# Side-chain swaps in a nanobody designed against a DUF4325 protein

The target is a DUF4325 domain-containing protein from unclassified Elusimicrobiota.

Target sequence, possibly one domain of the protein: MTSSDGIKTQLKIKDLCGRSTVTRQDGKKVYRVIIKHWDKVDRIEVDFGNLTIASVSFLDEAVGQLALRYTRNEFASKIKLCRITHRDKRLLNDIITSRYRQRRKKNRI

Starting nanobody, numbered sequentially along its chain: QVQLQESGGGLVQAGGSLKLSCTASGLNFSRYAMGWFRQIARKKREFVASISRRGYITNYLDSVKGRFIISRDDAKNTLYLQMNSLKPEDTAVYYCAAGENGYFLVSESDAAYWGQGTQVTVSS

Structure prediction before any mutation:
Amino acid sequence: MTSSDGIKTQLKIKDLCGRSTVTRQDGKKVYRVIIKHWDKVDRIEVDFGNLTIASVSFLDEAVGQLALRYTRNEFASKIKLCRITHRDKRLLNDIITSRYRQRRKKNRI
Amino acid sequence: QVQLQESGGGLVQAGGSLKLSCTASGLNFSRYAMGWFRQIARKKREFVASISRRGYITNYLDSVKGRFIISRDDAKNTLYLQMNSLKPEDTAVYYCAAGENGYFLVSESDAAYWGQGTQVTVSS
């Protein structure tokens, strides 16, 4: 069997949202694009270049919510974060951890 | 009525470069996702690269990422594929495709319109 030659998606957040300072609604747009591609491509490079993230709500809506839908292994294999600042990456990691904790509480019921 | 016409194919040595073009007519080009597929002899046509409307989303077959660059010029109704560091395994007929979903074109079933194809042959 020939090797599965996968598909890599690059998603430029600023270009999709049309602005540098991004909002919660912009986060929902990003999330929808990620979900639409998830089962069709092998890897999604989410490019944070040229953004000003004034609210953690954008990070949660765009990427953090994926933790409620996908396992940690699925997330790590599918998502690559590009050109994200150290500050924003730390904030996103905290959000993702919180969302996995929330998911575990739901699953105990 | 919709026509996609590829050009720029040919014979090139391994390590060389080619730039493919696809000119579209009969559709509102800027609203379509555009892409390239290829058919290697005796195999199914496979996805190569695509670009969403306005270029926000690009997709590449992993084996061509970093070597091929997809782009579009909506003012000229033209899609491009810059192919660098060509290998013999890139030898194929390359097809231009247009998808009605402006954000998503990664399989044959996503394509509504096809070009006639242009041959690319990479010699070792």

All structures and binding outcomes here are predictions, with no affinity measurements behind them.

Step 1. N59L+V106I changes the starting design, our first baseline. The nanobody's N59, in CDR2, hydrogen-bonds to and rests against target T9, while V106, in CDR3, grazes target I7, K40 and V41. Predicted binding is far weaker, and the model finds no reliable binding pose. Leucine cannot make the side-chain hydrogen bond and isoleucine adds bulk, so either could be responsible. Both swaps are dropped.

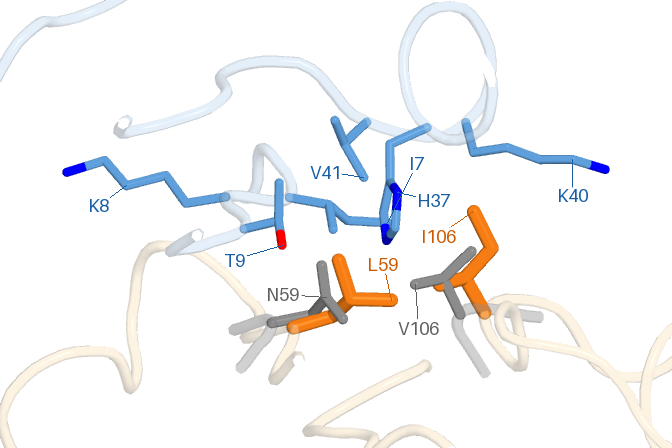
N59L+V106I near target I7, T9, K40 and V41, with old side chains gray, new ones orange and target residues blue. Throughout, dashed lines are the polar contacts of just the one model drawn; some don't hold up in repeat predictions, and the text doesn't count them.

Step 2. In I57F+Y103F, the CDR2 residue I57 starts against target L11, V33 and H37, and the CDR3 residue Y103 just reaches H37. The pair ranks far lower, with no dependable pose, and is discarded. A ring may not fit where I57 sits between the target's strand and helix, although this step cannot separate the swaps.

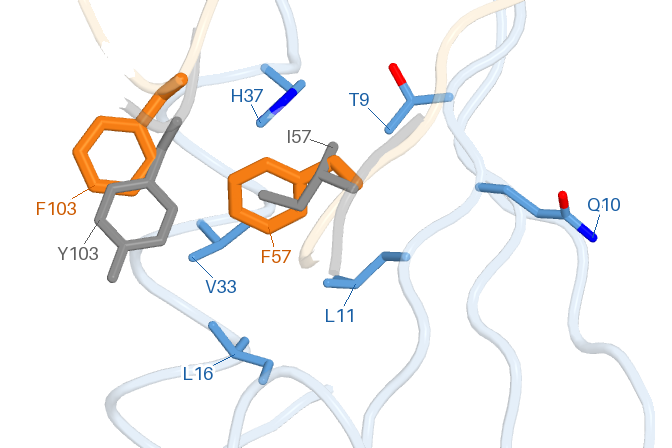
I57F+Y103F beside target L11, V33 and H37.

Step 3. N59H+F104Y replaces the asparagine bonded to target T9 and a CDR3 phenylalanine lying across target K36, H37 and K40. Predicted binding is essentially unchanged, so the baseline stays. H59 loses the hydrogen bond but touches T9 and H37, and Y104 keeps the old ring's partners. Nanobody D62 and Y103 also pick up contacts, so gains may be offsetting the loss.

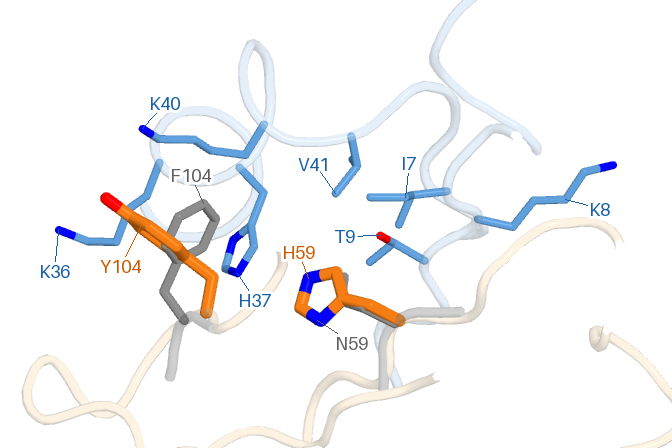
N59H+F104Y with target T9, K36, H37 and K40.

Step 4. E108V alters a CDR3 glutamate that has no lasting contact with the target. The design ranks about level and is not kept. Valine makes no regular contact either, which probably explains why removing the charge matters so little.

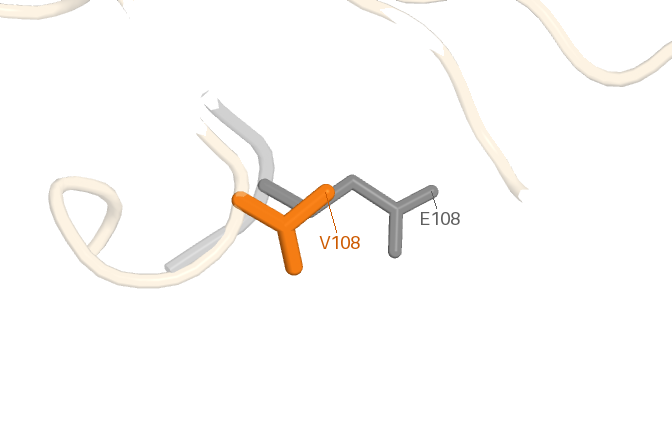
E108V, with no target residue near enough to be drawn.

Step 5. V106Q, by itself, replaces the valine that brushes target I7, K40 and V41. The swap is predicted to diminish binding sharply, and no convincing pose remains. Glutamine is longer and polar, and may be a poor match for these largely hydrophobic neighbors. Even a light contact can mark a sensitive position, and V106 stays.

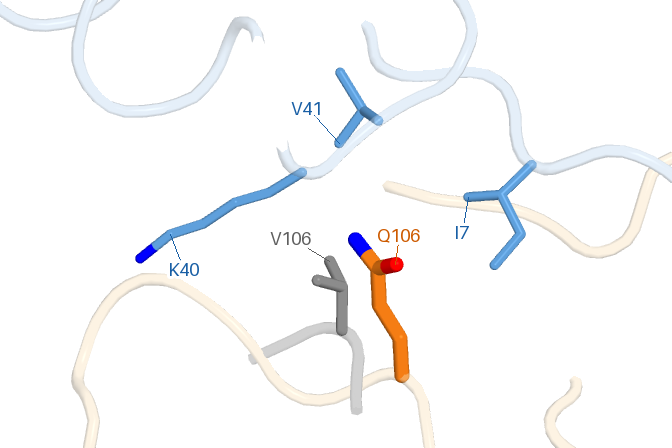
V106Q next to target I7, K40 and V41.

Step 6. F104D exchanges the ring lying on target K36, H37 and K40 for a short acid. The modelled interaction gets stronger, and this becomes the baseline. D104 gives up K36, still touches H37 and K40, and forms a salt bridge with K40. A polar group may suit this lysine-flanked surface better than a bare hydrocarbon ring, though one swap cannot show that the charge is what counts.

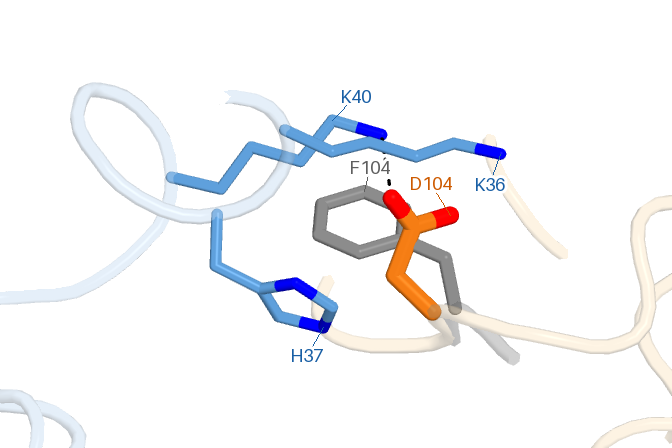
F104D facing target K36, H37 and K40.

Step 7. D110W puts tryptophan in place of a CDR3 aspartate at the fringe of target K40. Predicted binding is weaker, so D110 is retained. W110 finds no stable partner. Elsewhere, nanobody D104 loses its salt bridge and V106 leaves target I7, while R54, I57 and G102 gain contacts. The bulky ring perhaps shifts CDR3 without contributing anything itself.

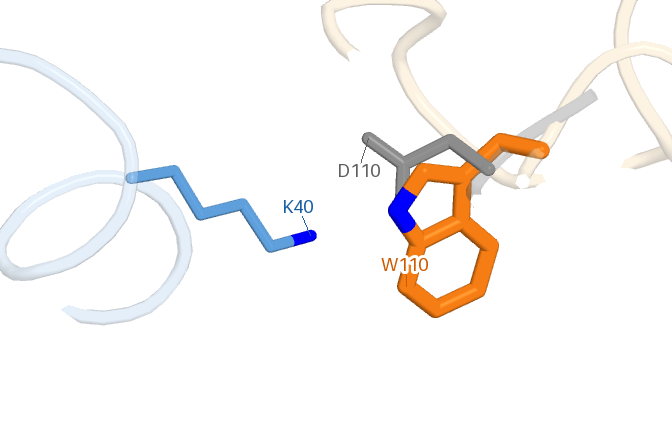
D110W near target K40.

Step 8. Y56F+Y103F removes the hydroxyl from two tyrosines. In CDR2, Y56 lies against target D15 and L16 and makes a backbone hydrogen bond with K12, while Y103 skims target K36 and H37. Together the swaps are predicted to boost binding, and both enter the baseline. F56 keeps the same contacts, F103 only brushes H37, and nanobody D110 gains a salt bridge to target K40. Neither hydroxyl seems needed, but the gain cannot be assigned to one swap. Since Y103F is tolerated here, I57F becomes the likelier cause of the result in step 2.

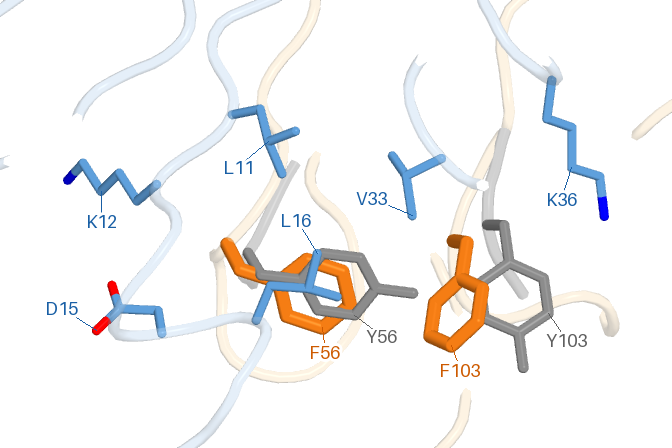
Y56F+Y103F with target K12, D15, L16 and K36.

Step 9. F56Y+N101T restores the hydroxyl on the ring beside target D15 and L16, and replaces a CDR3 asparagine that grazes target K36. This design ranks lower and is set aside. Y56 has the same partners as F56, and T101 has no persistent contact. Nanobody G102 and D104 gain hydrogen bonds, but D104 and D110 lose their salt bridges to target K40. The result fits a preference for phenylalanine at 56, though N101T could contribute.

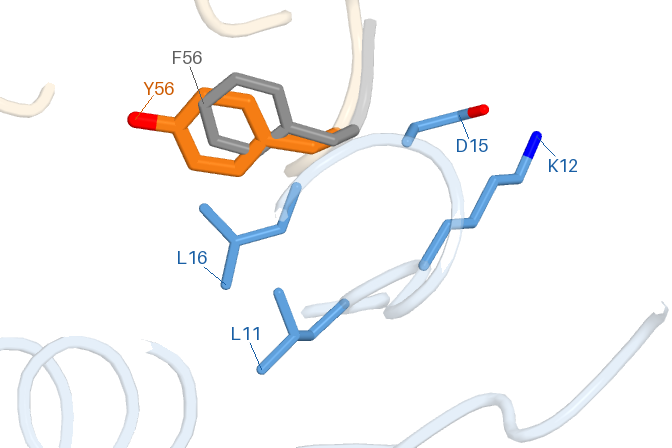
F56Y beside target K12, D15 and L16.

Step 10. D104E lengthens the acid that touches target H37 and pairs with K40. Predicted binding holds steady, and aspartate stays. E104 keeps the salt bridge and leans on K40 instead of H37, suggesting that exact reach matters little here.

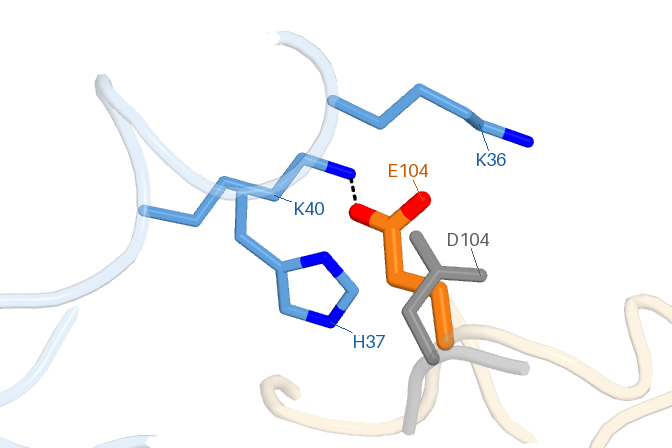
D104E with target H37 and K40.

Step 11. D104K reverses the charge of that same partner of target H37 and K40. The modelled interaction is about as strong as before, and the baseline is unchanged. K104 lies along target K36 and H37, and nanobody F103 reaches target L16, while the salt bridges from both 104 and 110 disappear. Those bridges therefore look dispensable, and charge pairing alone is unlikely to explain step 6.

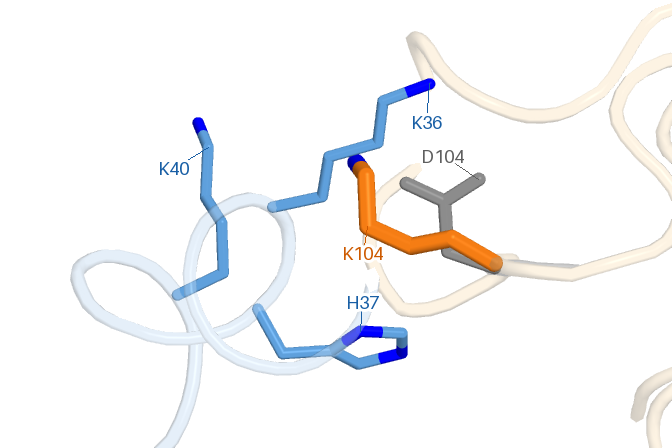
D104K with target K36, H37 and K40.

Step 12. F56N puts a small amide in place of the ring that covers target D15 and L16 and whose backbone bonds to K12. Predicted binding is much weaker, with no trustworthy pose, and the swap is rejected. Asparagine could make the same backbone bond, so the likely loss is the ring's broad nonpolar surface against L16.

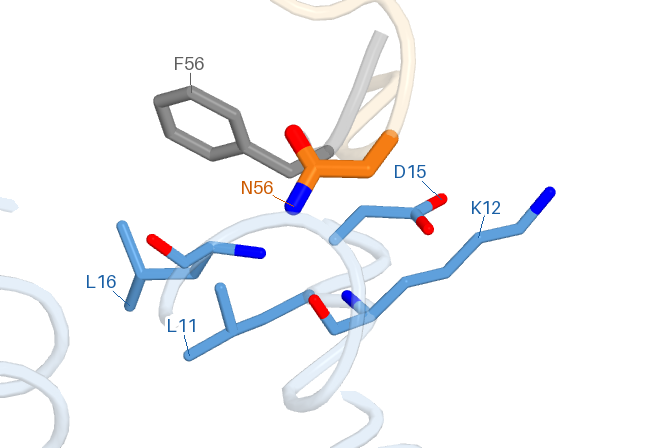
F56N laid onto the earlier design's pose, near target K12, D15 and L16.

Step 13. F56R replaces the same ring, against target D15 and L16, with a long, positively charged side chain. The variant ranks far lower and cannot be placed on the target with confidence, so F56 remains. Arginine could in principle pair with D15, but size and a complementary charge apparently do not substitute for an aromatic ring.

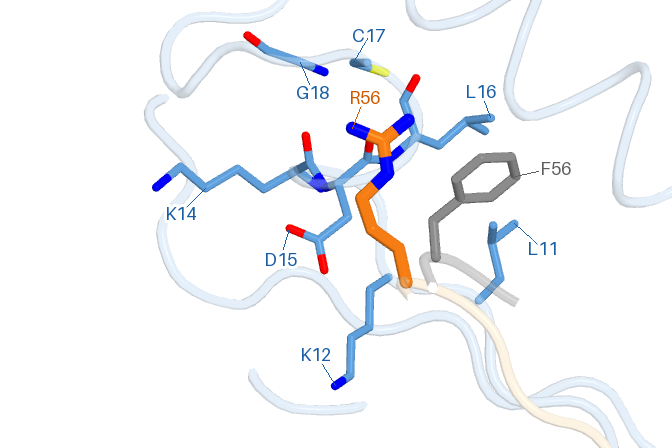
F56R laid onto the earlier design's pose, near target K12, K14, D15 and L16.

Step 14. F103Y+D104Y changes neighbors in CDR3, where F103 lightly touches target H37 and D104 contacts H37 and pairs with K40. Predicted binding hardly moves, and neither swap is adopted. Y103 meets target L16, and Y104 spreads over K36, H37 and K40. The wider contact may compensate for the salt bridges lost from nanobody positions 104 and 110.

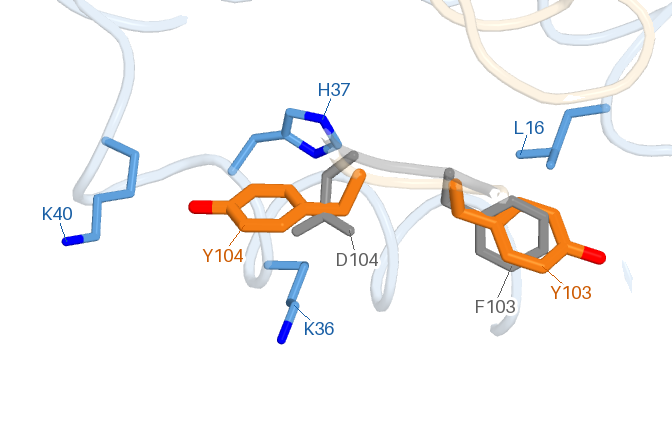
F103Y+D104Y with target L16, K36, H37 and K40.

Step 15. I57V trims one carbon from the side chain that, in this baseline, rests against target V33 and H37. Predicted binding is stronger, and V57 is carried forward. It contacts target L11 and H37 and no longer meets V33. Valine keeps isoleucine's branched, strand-friendly shape, and its smaller size may let CDR2 settle more comfortably against the target.

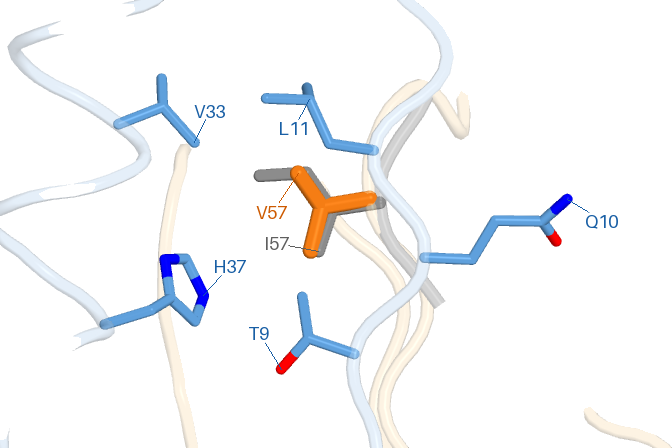
I57V among target L11, V33 and H37.

Step 16. T58S removes a methyl from a CDR2 residue whose backbone hydrogen-bonds to that of target Q10. The two designs rank alike, and threonine stays. S58 preserves the bond, as one would expect for a contact made by the main chain.

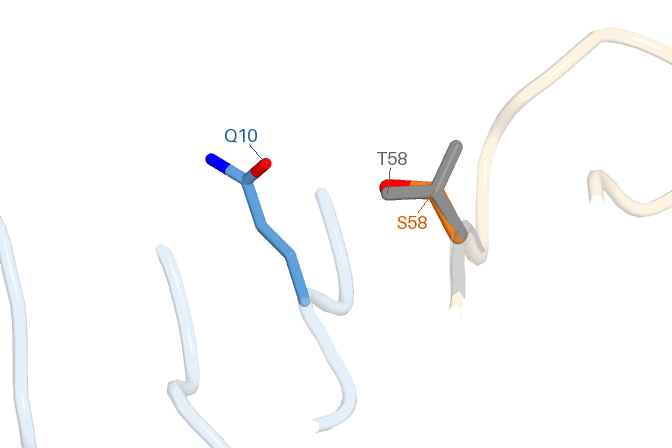
T58S opposite target Q10.

Step 17. G55S+F103I changes a CDR2 glycine with no regular target contact and the CDR3 ring that now rests on target V33. The modelled interaction gets stronger, and both swaps join the baseline. S55 grazes target D15, and I103 touches both V33 and K36, while nanobody D62 loses a hydrogen bond to target D5. Isoleucine may fit the helix surface better, or serine may steady its loop; the step does not tell these apart.

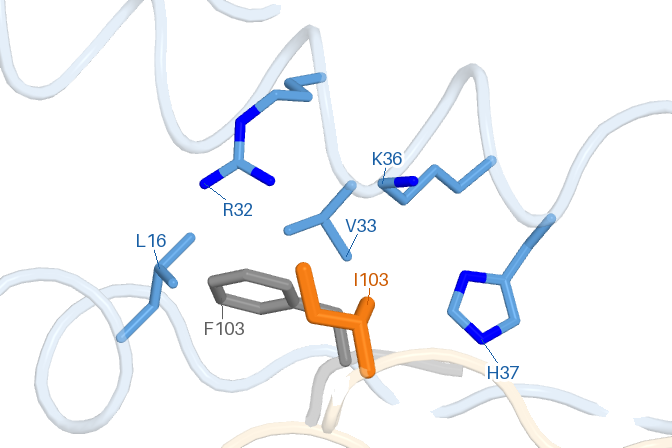
F103I near target V33, K36 and H37.

Step 18. N101T+D104R replaces the asparagine at the edge of target K36 and the aspartate that touches H37 and pairs with K40. There is no clear change in predicted binding, so the baseline stands. T101 now rests on K36. R104 runs along K36, H37 and K40 and hydrogen-bonds to the backbone of K36, but also brings like charges together. Nanobody D62 regains its bond to target D5, while V106 and D110 lose hold of K40. These gains and losses plausibly cancel.

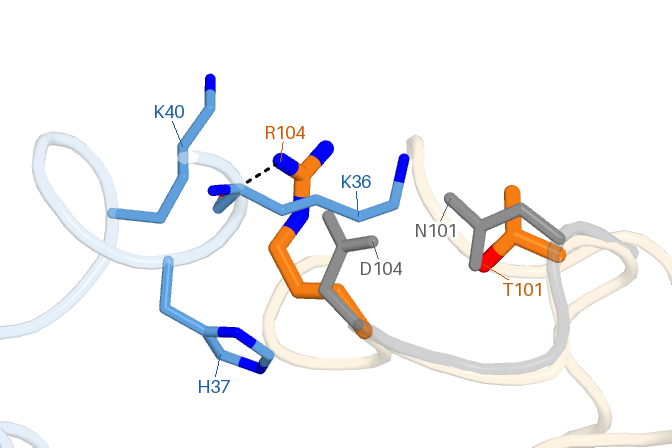
N101T+D104R with target K36, H37 and K40.

Step 19. V57Y puts a large ring in place of the valine against target L11 and H37. It is predicted to diminish binding greatly and is dropped. Y57 touches L11, V33 and H37, but nanobody F56 loses its backbone bond to target K12, and R54 loses its bonds to the backbone of target D15 and L16. The ring probably pries CDR2 away, in keeping with steps 2 and 15.

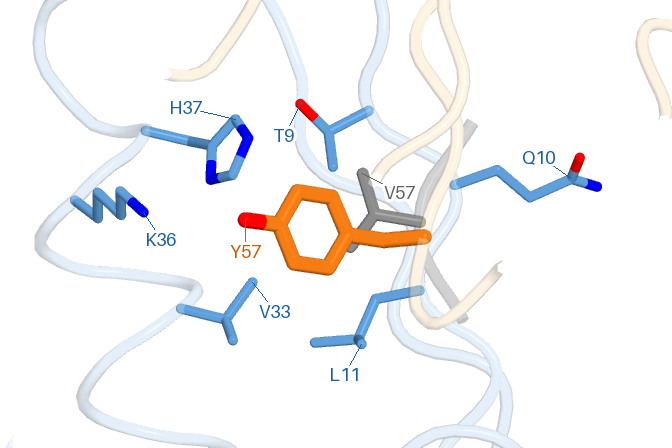
V57Y among target L11, V33 and H37.

The best design overall is the one from step 17, carrying G55S+Y56F+I57V+Y103I+F104D relative to the start. It ranks far higher than the starting nanobody, and its interface is predicted with confidence.

Final sequence: QVQLQESGGGLVQAGGSLKLSCTASGLNFSRYAMGWFRQIARKKREFVASISRRSFVTNYLDSVKGRFIISRDDAKNTLYLQMNSLKPEDTAVYYCAAGENGIDLVSESDAAYWGQGTQVTVSS

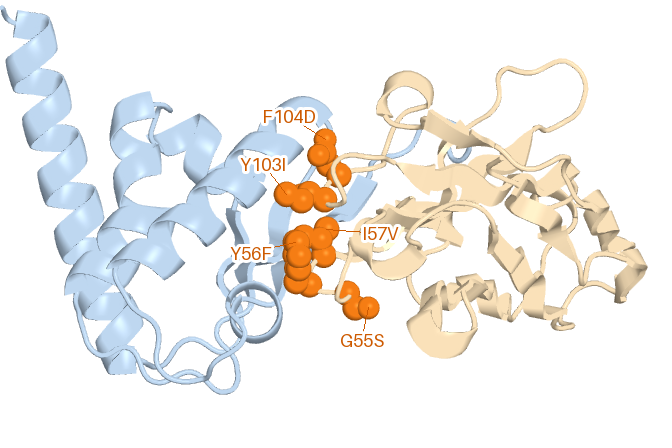
The whole final complex, with the target pale blue, the nanobody pale orange and side chains that differ from the start as orange spheres.

The predictions favor a binder that lines up along the target's strand, with the backbones of nanobody F56, T58, Y60 and D62 hydrogen-bonded to target K12, Q10, K8 and G6. Nanobody side chains support this pairing: R54 bonds to the backbone of target D15 and L16, N59 to T9 and S63 to D5, while F47 covers target I7, and D62 and K65 form salt bridges with target K8 and E45. Apart from N59, these supporting residues are never varied, so their importance is inferred from the structure alone.

The clearest preferences concern shape. Nanobody position 56 favors an aromatic ring against target D15 and L16, probably phenylalanine over tyrosine. Position 57 favors a small, branched hydrophobic residue against target L11 and H37, with valine the best tried. Position 106, beside target I7 and K40, is best left as valine.

The target's helical patch at V33, K36, H37 and K40 is more forgiving. Isoleucine at nanobody position 103 is favored, though only tested together with S55. At 104, aspartate ranks above phenylalanine, but other charged or polar residues do about as well, even without a salt bridge. The predictions argue against asparagine or arginine at 56, rings at 57, glutamine at 106, tryptophan at 110 and the combination N59L+V106I.